Side-chain swaps in a minibinder against a thioredoxin-like protein

The target was a thioredoxin-like fold domain-containing protein from the bacterial candidate phyla, possibly represented here by a single domain.

Target sequence: MILKIFISPNCPNCPPAKELGKKLEYEKADKINVEWYDITEVDGMAEGAFYSIQATPSFVLINESGQEIKSWRGETPTPDEIFEKAR

The starting design, a helical minibinder of 80 residues, was: SRQYRRRLARAVARIIEAAEEYIEEYGGSEDPRIRRLLVEARRLLRELKEARRAGDIRRQVRVVVQAVGVLRDIQEEARQ

Here is the predicted structure of the unmutated complex.
């Protein structure tokens, strides 16, 4: 799985999102790959537009087939929400 | 798929906007490295608009990736 994390400078709600993403990279690297996108940088502009990101922080969860499973837009999920089995 | 095509169209439109903004912002630069990068940005902008107009999905993907790289290089060079 890939978790795309969209952030920006001067983002009051981004510190908890950064903490979550770093924790996942440290503790769950065997289960999930974290990708970081700054929406003010060109790479983040392209990716953010692709996934219709309009607020930071935002998260998009991608399965092994490259499909979006879940997203959290303008908010930070819990670890349980990220790893909850899809029906 | 129709969703993928809409997502690609949004990404392409955003990068066209960014390219136009960078060309305007840095167009007066005397830095020869930035000037060379702007030549490439203008070429890729034309090609991206042509690919979009033609509905050529694969060409849009290829050219948008190249455009992102050139715009990133302009931004990095301008910070120095």

The site centered on a helical stretch of the target, where V42, M45, A46, A49, F50 and Y51 offered a largely nonpolar surface. Around it lay the target's polar T40 and S52 and acidic E41, D43 and E68. The binder faced this site with its first and third helices. All the structures and outcomes here were computed, and none was measured in an experiment.

Each candidate carried one or two swaps and was compared with the working design, meaning the best so far. At first, that was the starting design.

Candidate 1. The R14L variant was predicted to bind far less well than the working design. In the binder's first helix, R14 had rested against the target's M45 and A49, and with leucine there the model could not place the binder reliably. Leucine would ordinarily suit such nonpolar neighbors, so the contacts did not explain the loss.

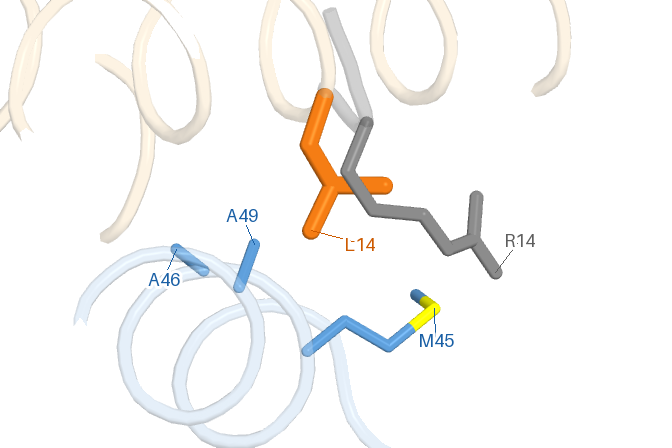
R14L beside the target's M45, A46 and A49, with the old side chain in gray, the new one in orange and target residues in blue. Throughout, dashed lines are the polar contacts of just the one model drawn; some don't hold up in repeat predictions, and the text doesn't count them.

Candidate 2. With R7L/I15F included, the binder was expected to fall far short of the working design. R7 had lain against the target's F50 and Y51 and formed a salt bridge with its E68, while the binder's I15 met the target's A46. No dependable binding position remained. Leucine gave up the charge and phenylalanine added bulk, and either could have been responsible.

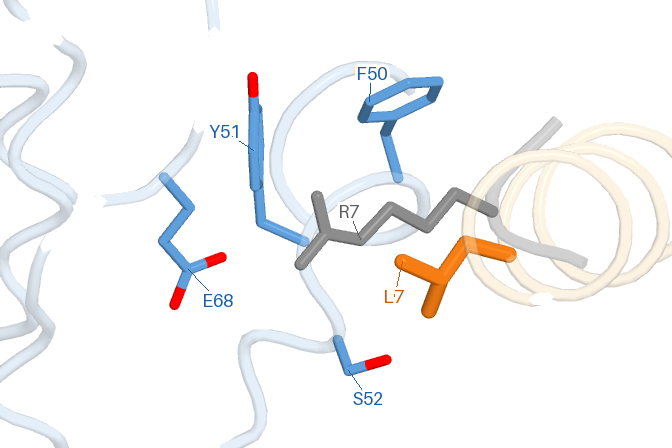
R7L near the target's F50, Y51, S52 and E68, with the variant laid onto the earlier design's pose.

Candidate 3. The predicted grip of the Y4I variant loosened sharply. Y4, near the start of the first helix, had leaned on the target's F50, and the variant's placement became uncertain. Isoleucine is nonpolar too, but its short, branched side chain probably could not replace the reach and flat face of a ring.

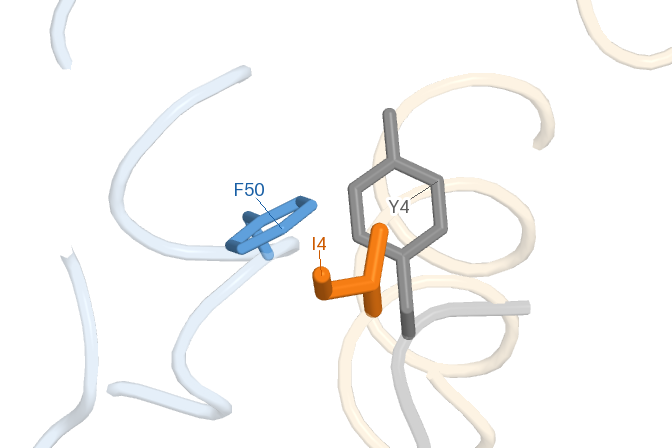
Y4I beside the target's F50, with the variant laid onto the earlier design's pose.

Candidate 4. The R7E/A11Q variant fell far below the working design in predicted binding. The binder's R7 and A11 had both touched the target's F50, and now no convincing complex emerged. Glutamate put a negative charge where arginine had paired with the target's E68, and glutamine brought a larger, polar group toward the ring. Both were plausible liabilities, but this pair could not separate them.

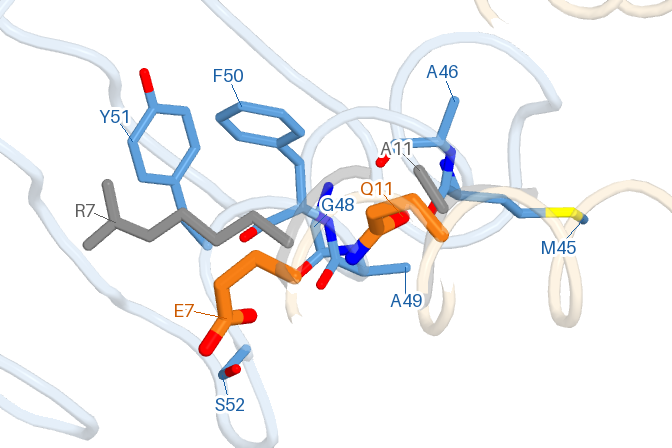
R7E/A11Q near the target's A46, A49, F50 and Y51, with the variant laid onto the earlier design's pose.

Candidate 5. With L71F in place, the binder was predicted to do much worse than the working design. L71, in the third helix, had nestled against the target's V42, and the model could not settle the variant on the target. The swap kept the nonpolar character, which suggested that the problem was the ring's size or shape.

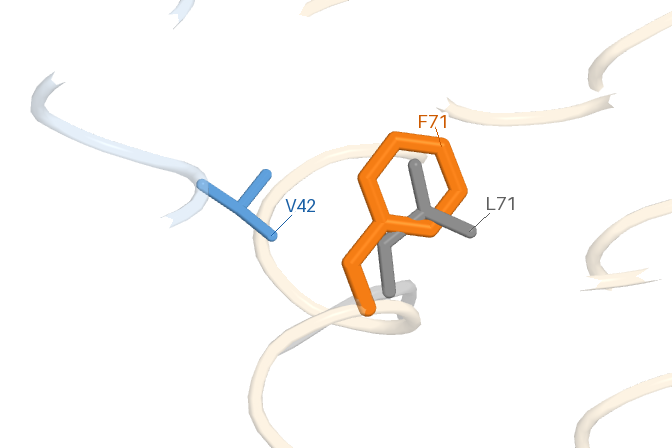
L71F beside the target's V42, with the variant laid onto the earlier design's pose.

Candidate 6. For R14D, the modelled hold on the target weakened greatly, and no trustworthy arrangement was found. Arginine's long stem had covered the target's M45 and A49. Aspartate would instead have held a negative charge close to the binder's backbone, with little carbon to offer, probably a poor match for that patch.

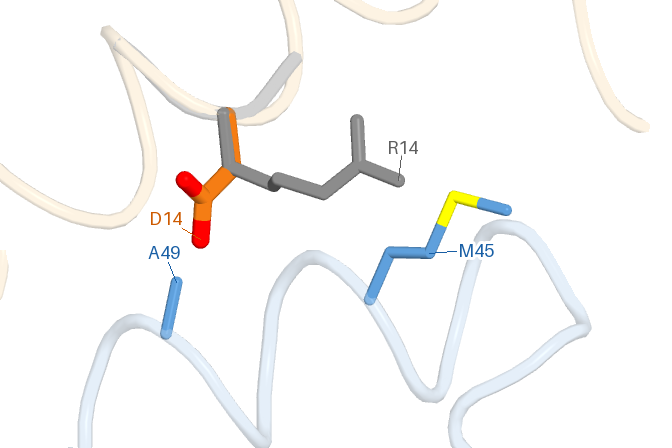
R14D near the target's M45 and A49, with the variant laid onto the earlier design's pose.

Candidate 7. The R10Y variant's predicted binding trailed the working design by a wide margin. R10, in the first helix, had touched the target's A49 and made hydrogen bonds to that residue's backbone and to the target's S52. With tyrosine, the docking was unreliable. A rigid ring with one hydroxyl probably could not reproduce the bonds of arginine's flexible, donor-rich side chain.

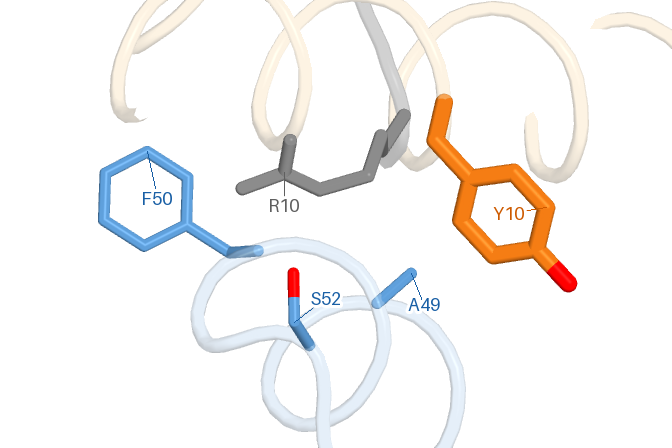
R10Y near the target's A49, F50 and S52.

Candidate 8. Carrying I15Y, the binder was expected to lag far behind the working design. I15 had sat against the target's A46, and the variant found no secure position. Tyrosine may have been too large for a spot so close to the target's helix. That reading also fitted the earlier phenylalanine, although it had come with another swap.

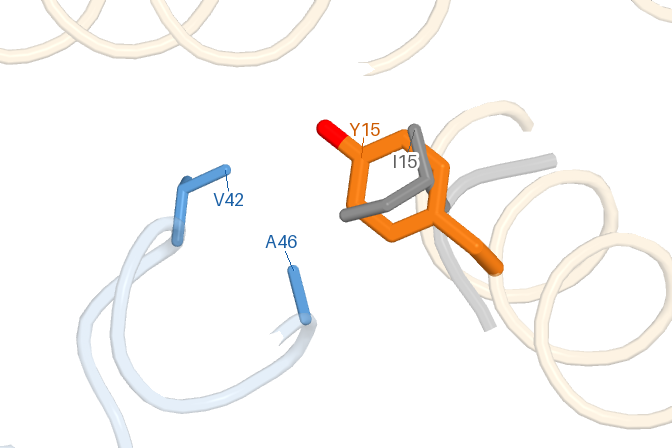
I15Y near the target's V42 and A46, with the variant laid onto the earlier design's pose.

Candidate 9. The computed grip of the A11E variant slackened severely. The binder's small A11 had fitted against the target's F50, and glutamate left the complex ill defined. It probably crowded the ring or forced a charge away from water. Like the earlier glutamine, it was both larger and more polar than alanine, so either property might have mattered.

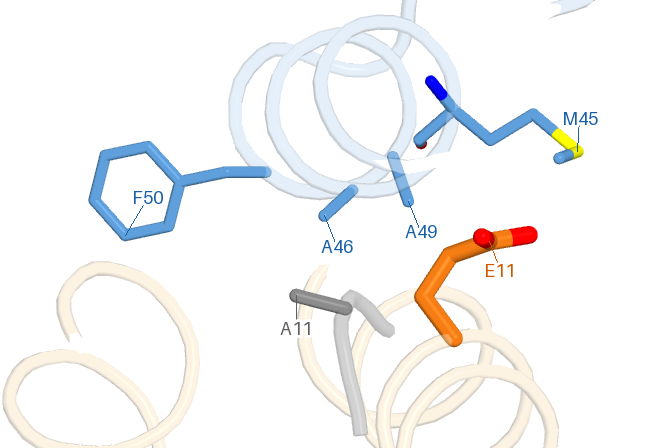
A11E near the target's M45, A46, A49 and F50.

Candidate 10. The R7Y/R72Y variant was predicted to underperform the working design badly, and it could not be positioned with any certainty. The binder's R7 had paired with the target's E68, and its R72, in the third helix, with the target's D43. Tyrosine could make neither salt bridge. Losing that charge pairing was a plausible cause, though each swap's share was unknown.

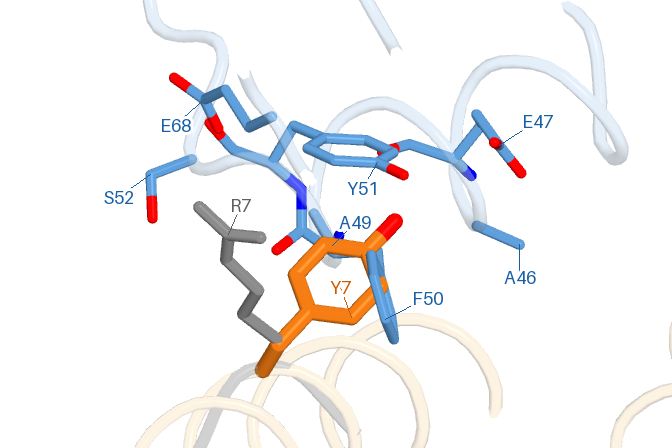
R7Y near the target's F50, Y51 and E68, with the variant laid onto the earlier design's pose.

Candidate 11. With A18L included, the binder was predicted to outbind the working design. In the first helix, A18 had only grazed the target's M45, whereas leucine reached both M45 and V42, apparently filling spare room over a nonpolar surface. Elsewhere, the binder's Q75 gained a hydrogen bond to the backbone of the target's T40 and a contact with V42, while the binder's R14 lost touch with M45. This became the working design.

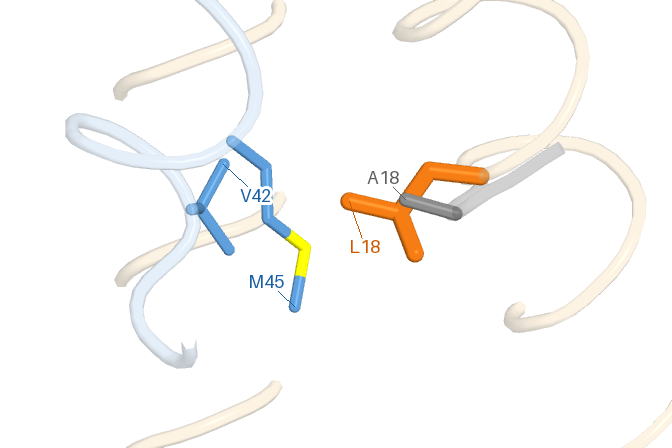
A18L beside the target's V42 and M45.

Candidate 12. With R14L, now on top of A18L, the predicted grip tightened. R14 had been touching only the target's A49, and leucine met both A49 and M45. Meanwhile the binder's L18 let go of M45, and its R72 lost the salt bridge to the target's D43. The same swap had done very poorly in the starting design, so its value depended on L18, one helical turn away. Perhaps the two leucines formed a continuous nonpolar surface that L14 alone could not. The working design now carried both.

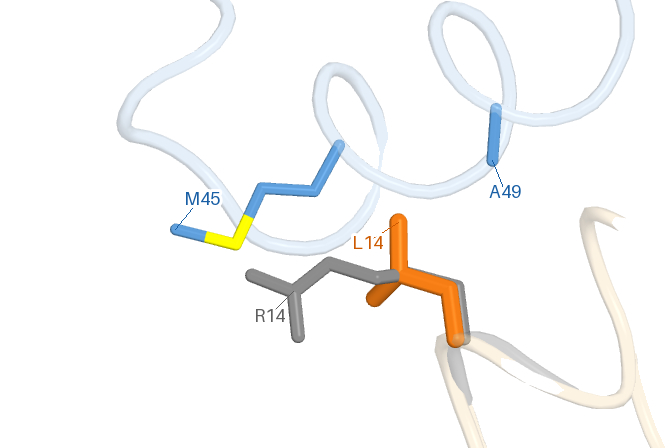
R14L beside the target's M45 and A49.

Candidate 13. The R10S variant was computed to bind far more weakly than the working design. By now, the binder's R10 made hydrogen bonds to the target's S52 and to the backbone of its A49 and F50. With serine, no firm placement survived. Serine can form hydrogen bonds, but it was probably too short to reach those partners.

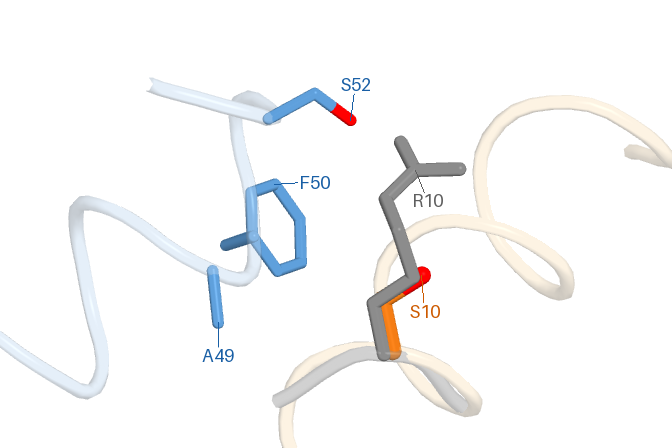
R10S near the target's A49, F50 and S52, with the variant laid onto the earlier design's pose.

Candidate 14. Given R7M/R10H, the binder was expected to perform far below the working design, and its position on the target was left in doubt. Methionine resembled the stem of R7 but had no charge for the target's E68. Histidine lacked the reach with which R10 had bonded to the target's A49, F50 and S52. Neither swap was isolated, though the result agreed with every earlier replacement of these arginines.

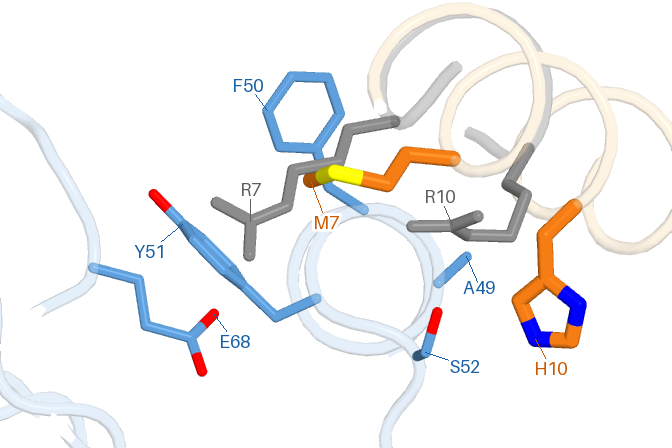
R7M/R10H near the target's A49, F50, Y51, S52 and E68.

Candidate 15. The L18M variant's predicted grip loosened a great deal. The binder's L18 had touched the target's V42, and methionine kept that contact while adding M45, so the contacts did not account for the result. Leucine's branched, less flexible shape may have fitted better. Touching more of the target was no guarantee of better predicted binding.

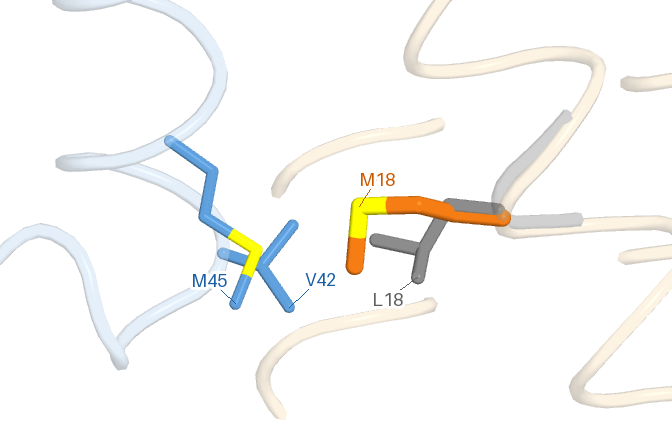
L18M beside the target's V42 and M45.

Candidate 16. The Y22L variant fell well short of the working design in modelled binding. Y22, farther along the first helix, had reached the target's V42, and with leucine there was no credible docked structure. The shorter side chain may have left that side of the valine uncovered.

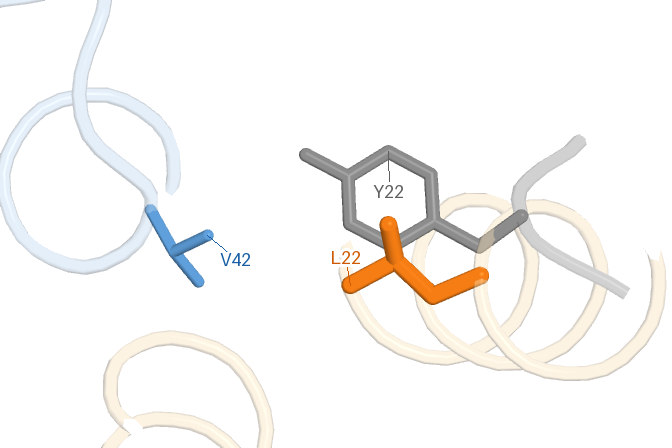
Y22L beside the target's V42.

Candidate 17. With R79I present, the binder was predicted to be much weaker than the working design. R79, near the end of the third helix, had formed a salt bridge with the target's E41, while isoleucine made no lasting contact. The binder's R72 regained its bridge to the target's D43, but that evidently did not compensate. This acidic edge seemed to call for a long, positive side chain.

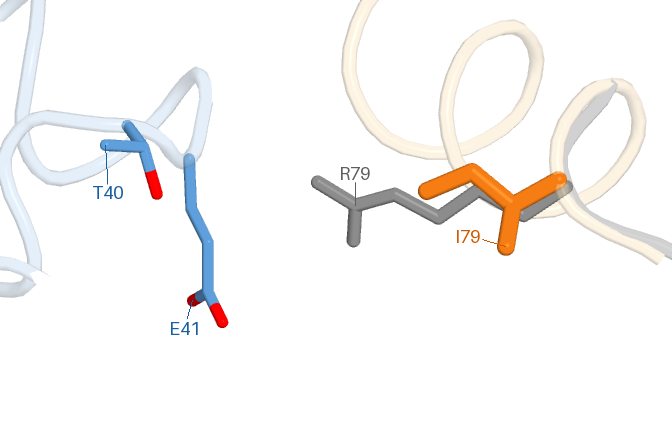
R79I near the target's T40 and E41.

Candidate 18. For L14S/L18Q, the expected hold on the target dropped steeply, and no stable placement was found. The binder's L14 had covered the target's M45 and A49, and its L18 had covered V42. Two polar replacements probably stripped away the nonpolar surface matching this patch, although their separate effects could not be told apart.

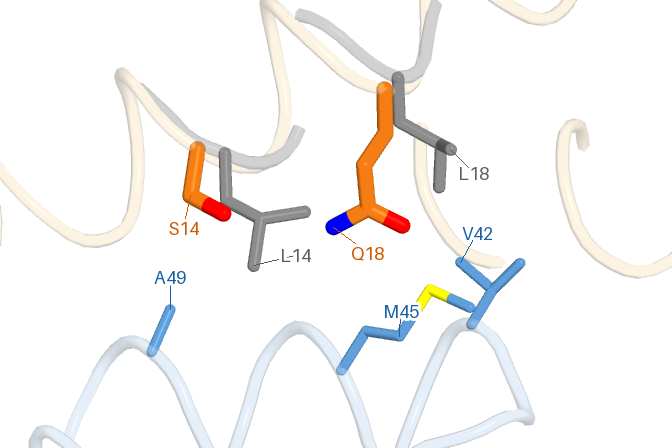
L14S/L18Q near the target's V42, M45 and A49, with the variant laid onto the earlier design's pose.

Candidate 19. The Q3E/R72K variant outperformed the working design in predicted binding. The binder's position 3 had no steady contact with the target before or after. R72 had been touching the target's V42, and lysine kept that contact, added one with D43 and restored the salt bridge to it. Lysine's slimmer tip may have suited this spot, but E3 could also have helped, perhaps through the binder's own helix, so neither could take sole credit. Both swaps were kept.

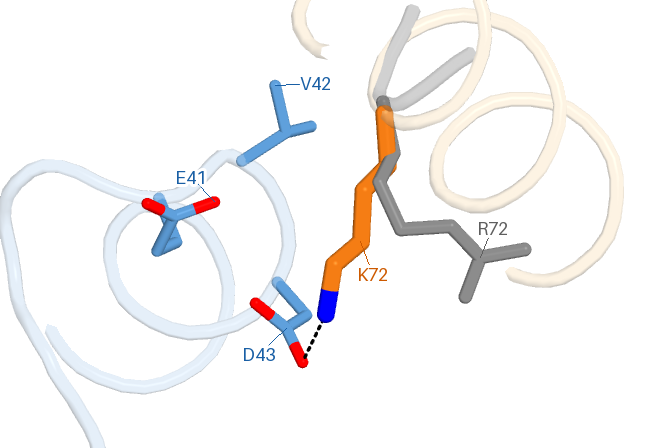
R72K beside the target's E41, V42 and D43.

That last candidate was the best overall, carrying Q3E/R14L/A18L/R72K. Its predicted binding was far better than the starting design's, and its interface was modelled with confidence.

Final sequence: SREYRRRLARAVALIIELAEEYIEEYGGSEDPRIRRLLVEARRLLRELKEARRAGDIRRQVRVVVQAVGVLKDIQEEARQ

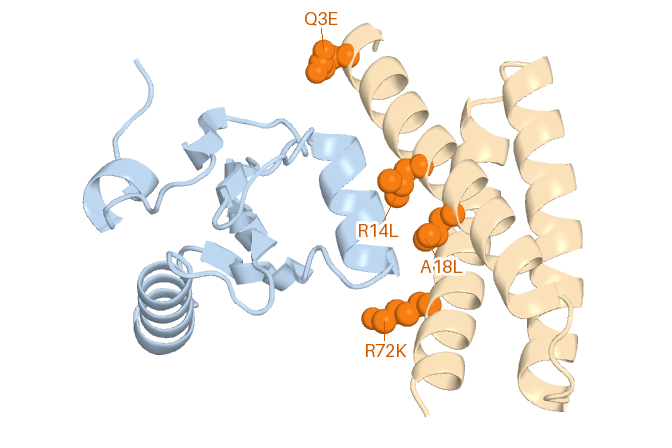
The whole final complex, with the target in pale blue, the binder in pale orange and the side chains that differ from the start as orange spheres.

What, then, did this target want from a binder? Over its nonpolar center, the predictions favored closely fitting nonpolar side chains. The binder's L14 covered the target's M45 and A49, though it helped only once L18 was present. The binder's L18, Y22, V68 and L71 surrounded the target's V42, and its I15 met A46. Against the target's F50, the preferred partners were a ring at binder position 4 and a small alanine at 11.

Around the rim, the predictions favored long side chains with a positive charge or hydrogen-bond donors. The binder's R7 paired with the target's E68 while lying against F50 and Y51, and its R10 bonded to the target's S52 and nearby backbone. At the other end, the binder's K72 and R79 paired with the target's D43 and E41, and its Q75 bonded to the backbone of T40 and V42. The binder's E76 sat near the like-charged E41 of the target, a possible weakness that went untested.

The predictions argued against rings at binder positions 15 and 71, shorter side chains at 4 and 22, larger polar ones at 11, aspartate at 14 and methionine at 18. They also disfavored giving up the arginines at 10 and 79, and probably the one at 7, which was only ever changed alongside another swap. Overall, they favored keeping the charged rim while filling the nonpolar center with side chains that fitted both the target and their own neighbors.